Scientist: An arginine on a strand of the target, a sensory rhodopsin transducer, sits among aromatic and acidic side chains from our nanobody. Here are the sequences, each numbered sequentially rather than by an antibody scheme.

Target: MSTRWYLPDCYLPELSTVHASHGSLCVLNDADAEAVLIIEVYFADRESAASSPIRIGPRSCHHLRSADPAQFGGLQIPVGVPYGIVVRSDDEIHLQYSRLDTTAPAYALMTAIPVPRQ

Starting nanobody: QVQLVESGGGLVQAGGSLRLSCTASGRTLSDYDMAWFRQAPGKEREFLATVYWSDGKTYYMDSVKGRFTISRDKGKNTVYLQMDSLKPEDTAVYYCTAQNYGDDIEFYWGQGTQVTVSS

Co-folded model of the target and the binder:
């Protein structure tokens, strides 16, 4: 059973006035019990930080927007600074990260499934 | 919605102790987790400790485990952070937070209280 998930290529693009860039950590909890996770963020140029515990209800899926501290357990993700995350949980959850970059005329969408570890 | 007011910050000598309080108003806290964050000059705001309001279970970051104790008083709608063995690197603005775990995600911040630890 995995207790950690790694996603080393995260980024919050600069917001445009027409179409907002965004990134989301998608969490699927297909169990009958609430799941709890913590997001740890890591940078090249500053100290790491952790979220408060985030609860995901039973039989539910949440798309946690990285630009919104309320959805990211209080983490304030800096715009334009590359970062990685480690998700920690003792619960069996399923994760996907997606980001849409609208800072160029040809919008770029990326999705990734985090690497699980114990 | 929910309003959080911190108190108890101030100046303290290294090795000393300080107790922060955070009183909540505006809504019943039965579905909320209460937490403390801090932000030191030039650093990101970081999570320190949480207490689950319903059952009183706690979680601490390693950096403060053993030195800081979070607790709650349901009757006063108040969460506390007892800080012992304070170090100059604990100097920061300390924020109380409330986060629900219901259908809609809500996250509330207090205004913050300054803690300064002198060497």
């Amino acid at each position: 059973m995995s207790t950690r998930w790694y996603l080393p290529d995260c980024y919050l693009p600069e917001l445009s006035t027409v179409h907002a860039s965004h990134g989301s950590l998608c969490v699927l909890n297909d169990a009958d019990a609430e799941a709890v996770l913590i997001i740890e963020v890591y940078f090249a140029d500053r100290e790491s930080a952790a979220s408060s515990p985030i609860r995901i209800g039973p039989r539910s899926c949440h798309h946690l927007r990285s630009a919104d501290p309320a959805q990211f357990g209080g983490l304030q993700i800096p715009v334009g600074v590359p970062y990685g995350i480690v998700v920690r949980s003792d619960d069996e959850i399923h994760l996907q990260y997606s980001r849409l970059d609208t800072t160029a005329p040809a919008y770029a969408l990326m999705t990734a499934i985090p690497v699980p570890r114990q | 919605q929910v309003q959080l007011v911190e108190s108890g910050g101030g100046l303290v000598q290294a090795g000393g102790s300080l107790r922060l309080s955070c009183t909540a108003s505006g809504r019943t806290l039965s579905d909320y987790d209460m937490a403390w964050f801090r932000q030191a000059p030039g650093k990101e705001r970081e999570f320190l400790a949480t207490v689950y309001w319903s059952d009183g279970k706690t979680y601490y970051m390693d950096s403060v485990k053993g030195r800081f104790t979070i607790s709650r008083d349901k009757g006063k709608n108040t969460v506390y952070l007892q800080m012992d063995s304070l170090k100059p690197e604990d100097t920061a603005v300390y924020y109380c937070t409330a986060q629900n775990y219901g259908d809609d995600i809500e996250f509330y911040w207090g205004q913050g209280t300054q803690v300064t630890v002198s060497s």

Colleague: That is the target's Arg55, which pairs with the binder's Asp33 and lies against its Tyr52 and Tyr101. The binder's framework also covers the target loop from Ala50 to Pro53. All structures and binding effects here come from prediction, with none measured at the bench.

Scientist: Each mutant is compared with the reference, our best design so far. What does tyrosine in place of Phe107, in CDR3, do?

Colleague: Predicted affinity falls. Either ring rests on the target's Ala70, Gly73 and Gly74, and tyrosine adds a hydrogen bond to its Ser52. That bond may not repay the cost of stripping water from the hydroxyl.

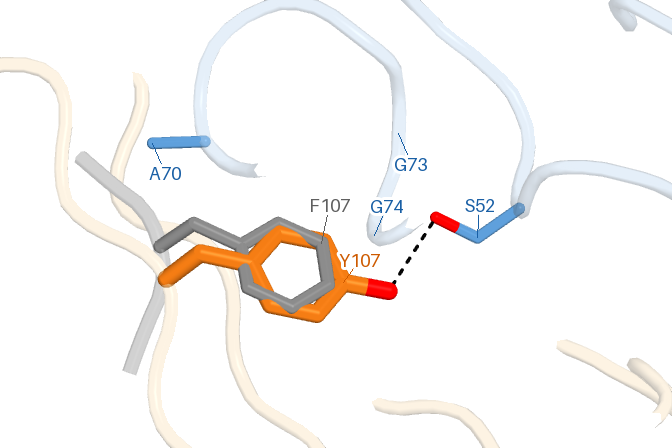
Tyrosine replacing Phe107 near the target's Ser52, Ala70, Gly73 and Gly74, with the old side chain gray, the new one orange and target residues blue. Dashes in these pictures mark polar contacts in a single prediction; the text counts only contacts that most of the models share.

Scientist: And glutamate in place of Thr50 with glycine in place of Tyr59, both in CDR2?

Colleague: Computed binding goes down sharply, and the mutant cannot be placed reliably. In the reference, Thr50 touches the target's Pro53, while Tyr59 lies on its Ile38 and hydrogen-bonds to its Arg88. A charge beside proline or the missing ring could be responsible.

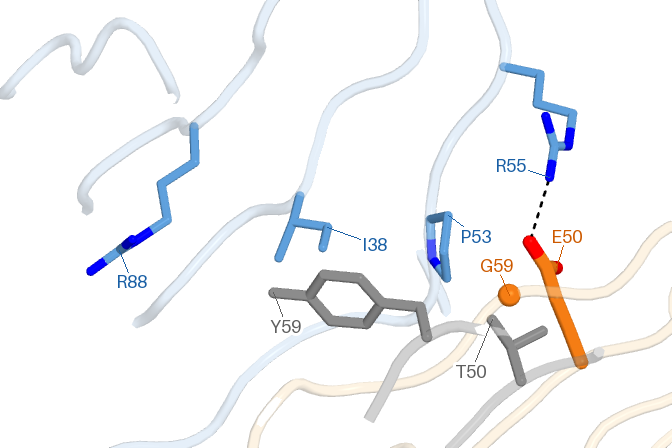
Glutamate replacing Thr50 and glycine replacing Tyr59, with the target's Ile38, Pro53, Arg55 and Arg88.

Scientist: What about asparagine in place of Tyr52, in CDR2, and glutamine in place of Tyr101, in CDR3?

Colleague: Predicted affinity is about the same, so the reference stays. Asn52 only grazes the target's Arg55, but Gln101 keeps that contact, reaches Ile54, and hydrogen-bonds to the target backbone at Pro53 and Arg55. Gains and losses may cancel.

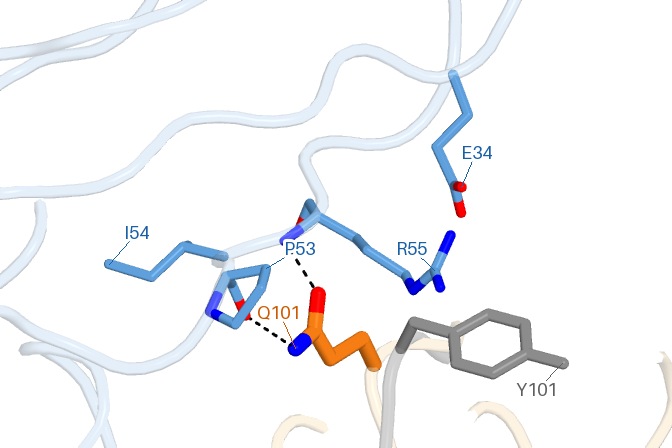
Glutamine replacing Tyr101, with the target's Glu34, Pro53, Ile54 and Arg55.

Scientist: Suppose we put tryptophan in place of Tyr59 and phenylalanine in place of Gln99, in CDR3.

Colleague: That is computed to be strongly unfavorable, with no dependable pose. The edits remove the groups that hydrogen-bond to the target's Arg88 and Ser52, respectively, and both add bulk. Their effects cannot be separated.

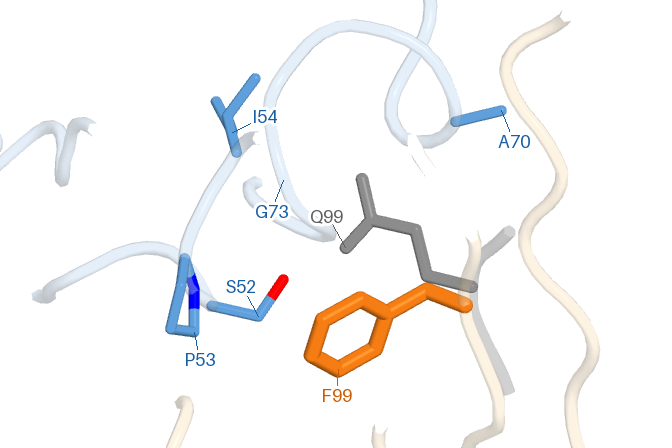
Phenylalanine replacing Gln99, with the target's Ser52, Pro53, Ile54, Ala70 and Gly73.

Scientist: How does asparagine in place of Tyr52 combine with tyrosine in place of Phe107?

Colleague: Predicted affinity is lower. Asn52 again scarcely reaches the target's Arg55. Tyr107 bonds to the target's Ser52 while the binder's Gln99 loses its bond there, so one partner may simply displace another.

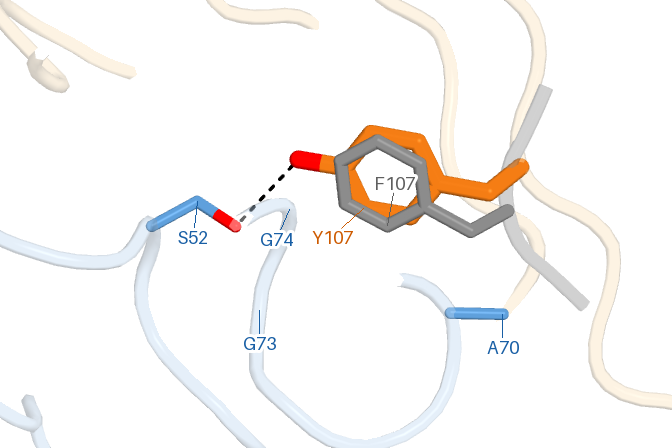
Tyrosine replacing Phe107, with the target's Ser52, Ala70, Gly73 and Gly74.

Scientist: What happens with threonine in place of Ile105, in CDR3?

Colleague: Computed binding hardly moves, and isoleucine stays. It only brushes the target's His62, Leu64, Ala70 and Gln71, and threonine still brushes the last two, so there seems little to lose.

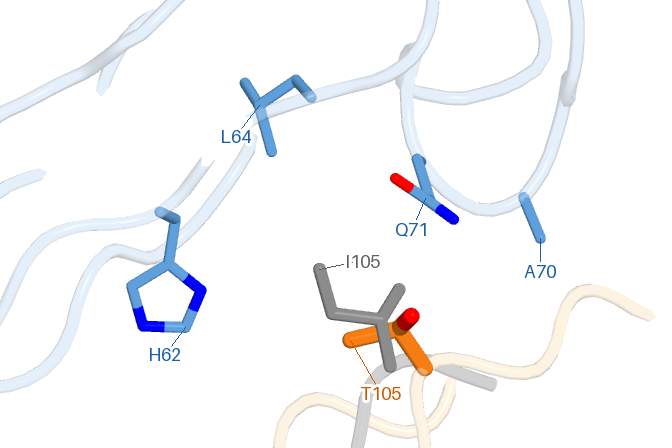
Threonine replacing Ile105, with the target's His62, Leu64, Ala70 and Gln71.

Scientist: And leucine in place of Tyr52?

Colleague: It is predicted to destabilize the complex. Leucine still lies against the target's Arg55, but the binder's Tyr59 loses its hold on the target's Ile38 and Arg88. The cost may come through that neighbor.

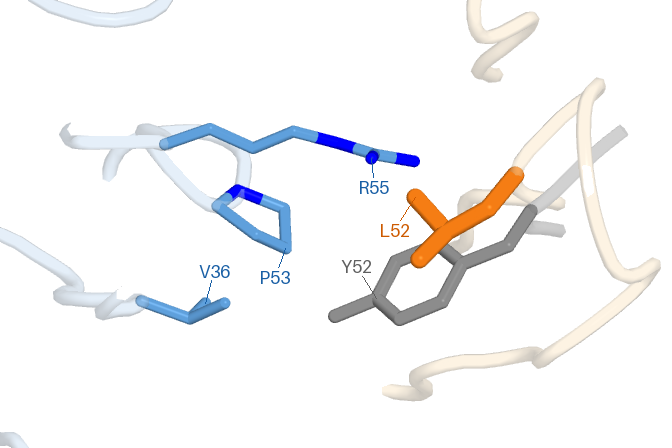
Leucine replacing Tyr52, with the target's Val36, Pro53 and Arg55.

Scientist: And lysine in place of Tyr52?

Colleague: Predicted affinity rises greatly, and this mutant becomes the reference. Lysine lies along the target's Arg55, and the binder's Asp33 now presses against that arginine as well as pairing with it. Asp33 may offset the repulsion between the neighboring positive charges, but these contacts do not explain so large a gain.

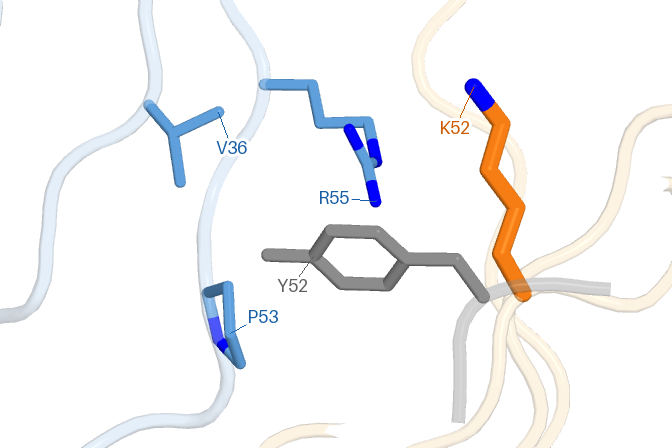
Lysine replacing Tyr52, with the target's Val36, Pro53 and Arg55.

Scientist: What of tryptophan in place of Thr50 with serine in place of Phe107?

Colleague: The pair is computed to be favorable and joins Lys52 in the reference. Trp50 offers the target's Pro53 a broad aromatic face, which generally suits proline. Ser107 keeps the target's Ala70 but leaves Gly73 and Gly74, and the binder's Arg45 now bonds to the Gly74 backbone. The binder's Tyr59 and Ile105 settle onto Pro53 and Ala70, respectively, while its Lys43 rests less closely on the target's Glu47. Neither edit can take the credit alone.

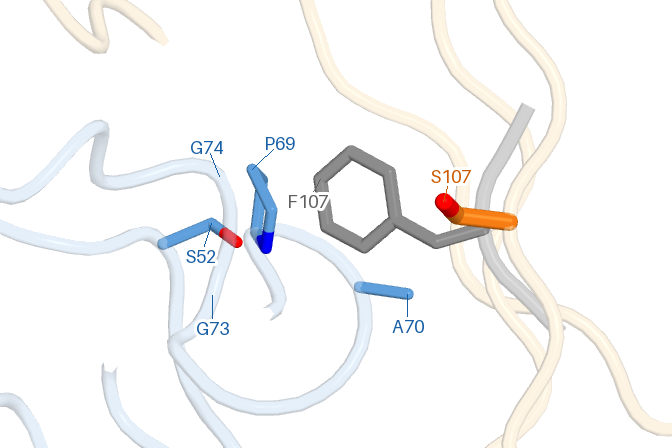
Serine replacing Phe107, with the target's Ser52, Pro69, Ala70, Gly73 and Gly74.

Scientist: How about tyrosine in place of Trp50 and isoleucine in place of Tyr59?

Colleague: Computed binding goes down. Both new side chains touch the target's Pro53, but Ile59 misses its Ile38 and cannot hydrogen-bond to its Arg88. Those losses are a plausible cause, though the smaller ring at 50 may contribute.

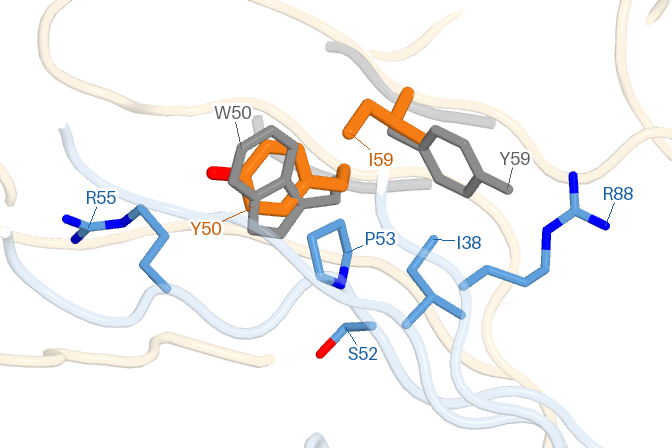
Tyrosine replacing Trp50 and isoleucine replacing Tyr59, with the target's Ile38, Ser52, Pro53, Arg55 and Arg88.

Scientist: What does leucine in place of Ile105 do?

Colleague: Predicted affinity is much lower. Leucine keeps the target's Gln71 but loses Ala70, and a new bond from the binder's Tyr101 to the target's Pro53 backbone does not compensate. Branching farther from the backbone may fit poorly against the short helix carrying Ala70, though the drop is larger than the contacts suggest.

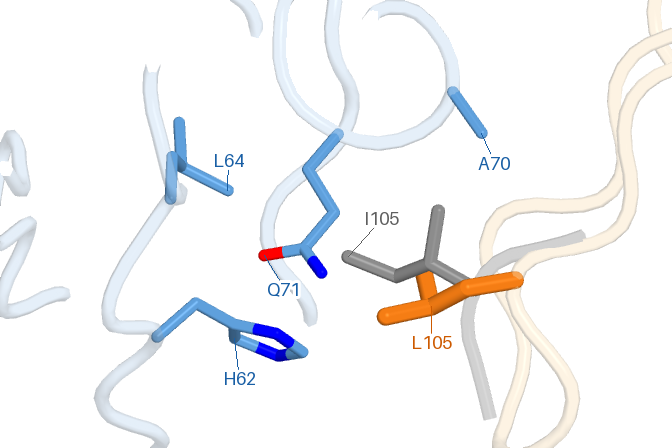
Leucine replacing Ile105, with the target's His62, Leu64, Ala70 and Gln71.

Scientist: And glycine in place of Asp31, in CDR1?

Colleague: Predicted affinity is essentially unchanged, and Asp31 stays. This position hydrogen-bonds to the target's Arg55 through its backbone, which glycine does too.

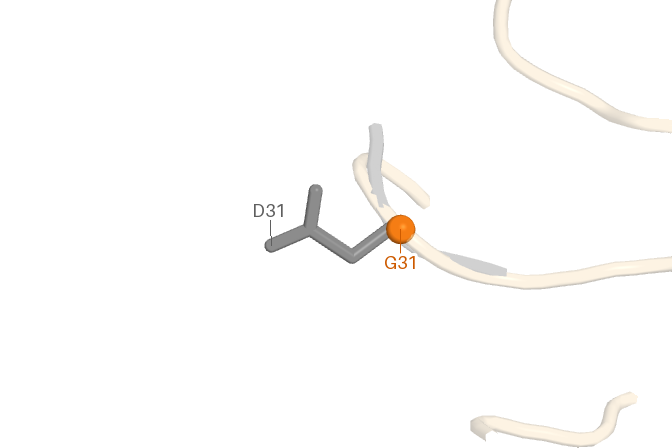
Glycine replacing Asp31, with no target residue near enough to draw.

Scientist: Consider threonine in place of Trp50 with tyrosine in place of Ser107.

Colleague: That is predicted to destabilize the complex severely. Thr50 still touches the target's Pro53, and Tyr107 covers its Ala70, Gly73 and Gly74 and bonds to Ser52. However, the binder's Arg45 loses the target's Gly74 and Gln76, and its Tyr59 leaves Pro53. A ring at 107 may keep Arg45 from that loop, though position 50 changes too.

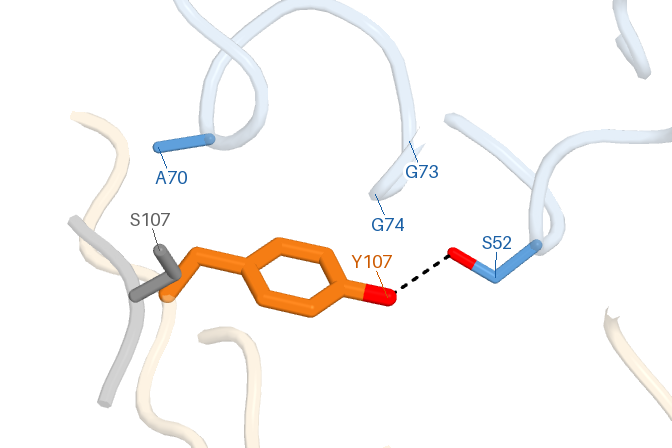
Tyrosine replacing Ser107, with the target's Ser52, Ala70, Gly73 and Gly74.

Scientist: What about tyrosine in place of Lys52 and arginine in place of Gly102, in CDR3?

Colleague: Predicted affinity falls steeply, and the pose is uncertain. In the current reference, Lys52 forms a salt bridge with the target's Glu34, which may explain its advantage over tyrosine and leucine. That bridge is no longer possible, and arginine also adds bulk where glycine just skims the target's His62.

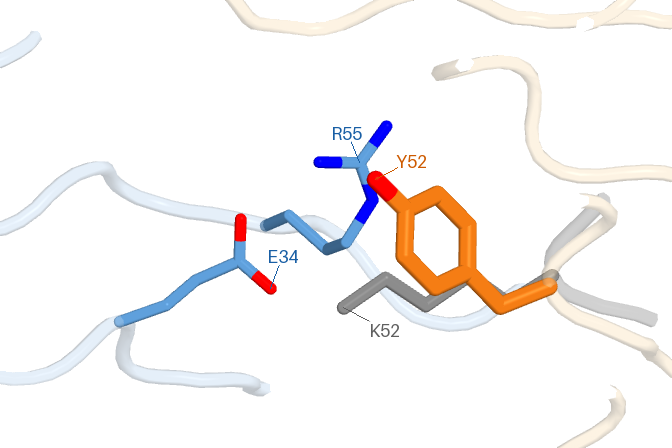
Tyrosine replacing Lys52, with the target's Glu34 and Arg55.

Scientist: And threonine in place of Trp50 with arginine in place of Gln99?

Colleague: Computed binding goes far down, without a trustworthy pose. The large ring on the target's Pro53 is gone, and a long, charged side chain replaces a glutamine that by now only grazes the target's Ser52 and Gly73. Either could matter.

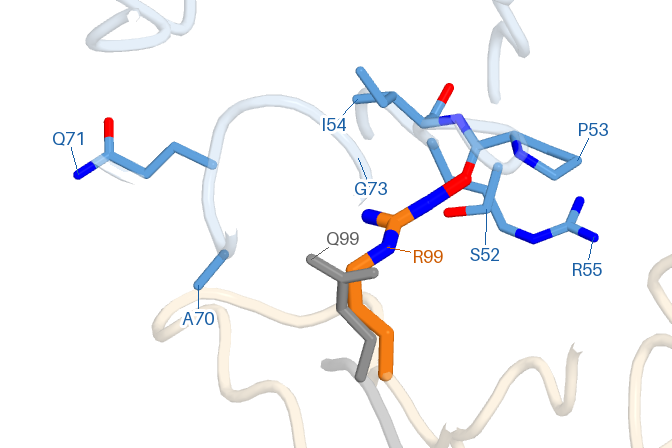
Arginine replacing Gln99, with the target's Ser52, Pro53, Ile54, Arg55, Ala70, Gln71 and Gly73.

Scientist: How does alanine in place of Asp33, in CDR1, fare with asparagine in place of Tyr59?

Colleague: The combination is computed to be highly unfavorable and yields no reliable placement. Alanine cannot form the salt bridge with the target's Arg55, and asparagine is probably too short to span its Ile38, Pro53 and Arg88 as tyrosine does.

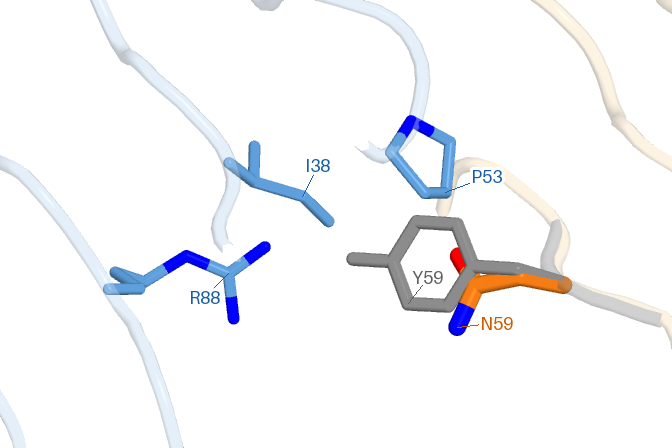
Asparagine replacing Tyr59, laid onto the reference's pose, with the target's Ile38, Pro53 and Arg88.

Scientist: What about serine in place of Gln99 and alanine in place of Ile105?

Colleague: Predicted affinity is higher, and both edits enter the reference. Ser99 makes no lasting target contact, while Ala105 still rests on the target's Ala70 and Gln71. The binder's Asp103 gains hydrogen bonds to the target's His62 and Gln71, and its Trp50 reaches Arg55, where Asp33 sits less snugly. Together, the smaller side chains may let CDR3 settle closer.

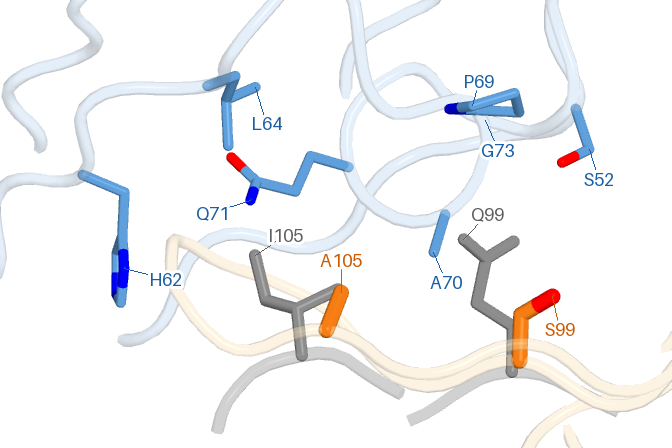
Serine replacing Gln99 and alanine replacing Ile105, with the target's Ser52, His62, Leu64, Pro69, Ala70, Gln71 and Gly73.

Scientist: And serine in place of Asn100, in CDR3?

Colleague: Computed binding stays level, so Asn100 remains. Either residue makes only glancing contact with the target's Ala70.

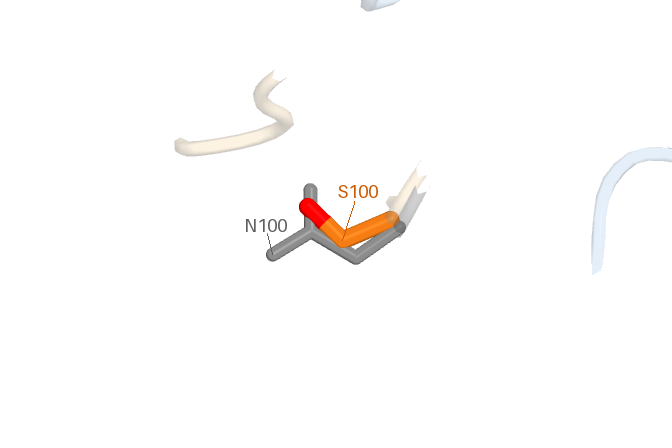
Serine replacing Asn100, with no target residue near enough to draw.

Scientist: Which design comes out best overall?

Colleague: The one carrying Trp50, Lys52, Ser99, Ala105 and Ser107. Its predicted affinity is far higher than the starting nanobody's, and its interface is modelled with confidence.

Final nanobody: QVQLVESGGGLVQAGGSLRLSCTASGRTLSDYDMAWFRQAPGKEREFLAWVKWSDGKTYYMDSVKGRFTISRDKGKNTVYLQMDSLKPEDTAVYYCTASNYGDDAESYWGQGTQVTVSS

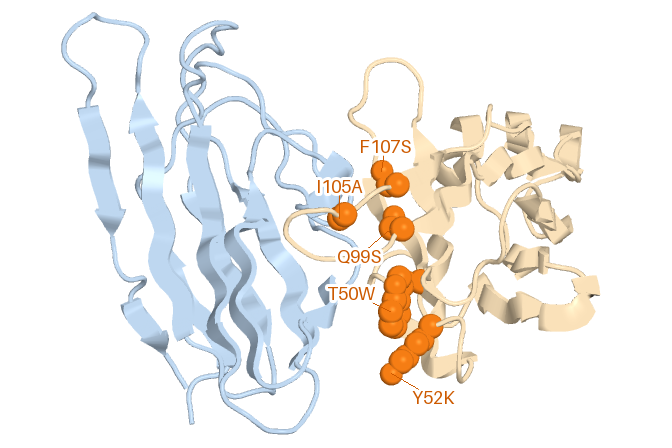
The whole final complex, with the target pale blue, the binder pale orange and side chains that differ from the start as orange spheres.

Scientist: So what does this target want from a binder?

Colleague: Around the target's Arg55 and Glu34, the predictions favor complementary charges, Asp33 and Lys52, with lysine the clearest gain from a single edit. They favor aromatics over the target's Pro53: Phe47, Trp50 and Tyr59, the last also reaching Ile38 and Arg88. Every mutant lacking Tyr59 has lower predicted affinity, though each carries a second edit.

In CDR3 they favor small side chains at 99, 105 and 107, each adopted as part of a pair, with Asp103 bonding to the target's His62. The binder's framework contributes Lys43 and Glu44 opposite the target's Glu47 and Arg46, and Arg45 against its Gln76. Binder positions 31 and 100 tolerate the edits tried. The predictions argue against leucine at 52 or 105, tyrosine at 107 and, less certainly, large side chains at 99.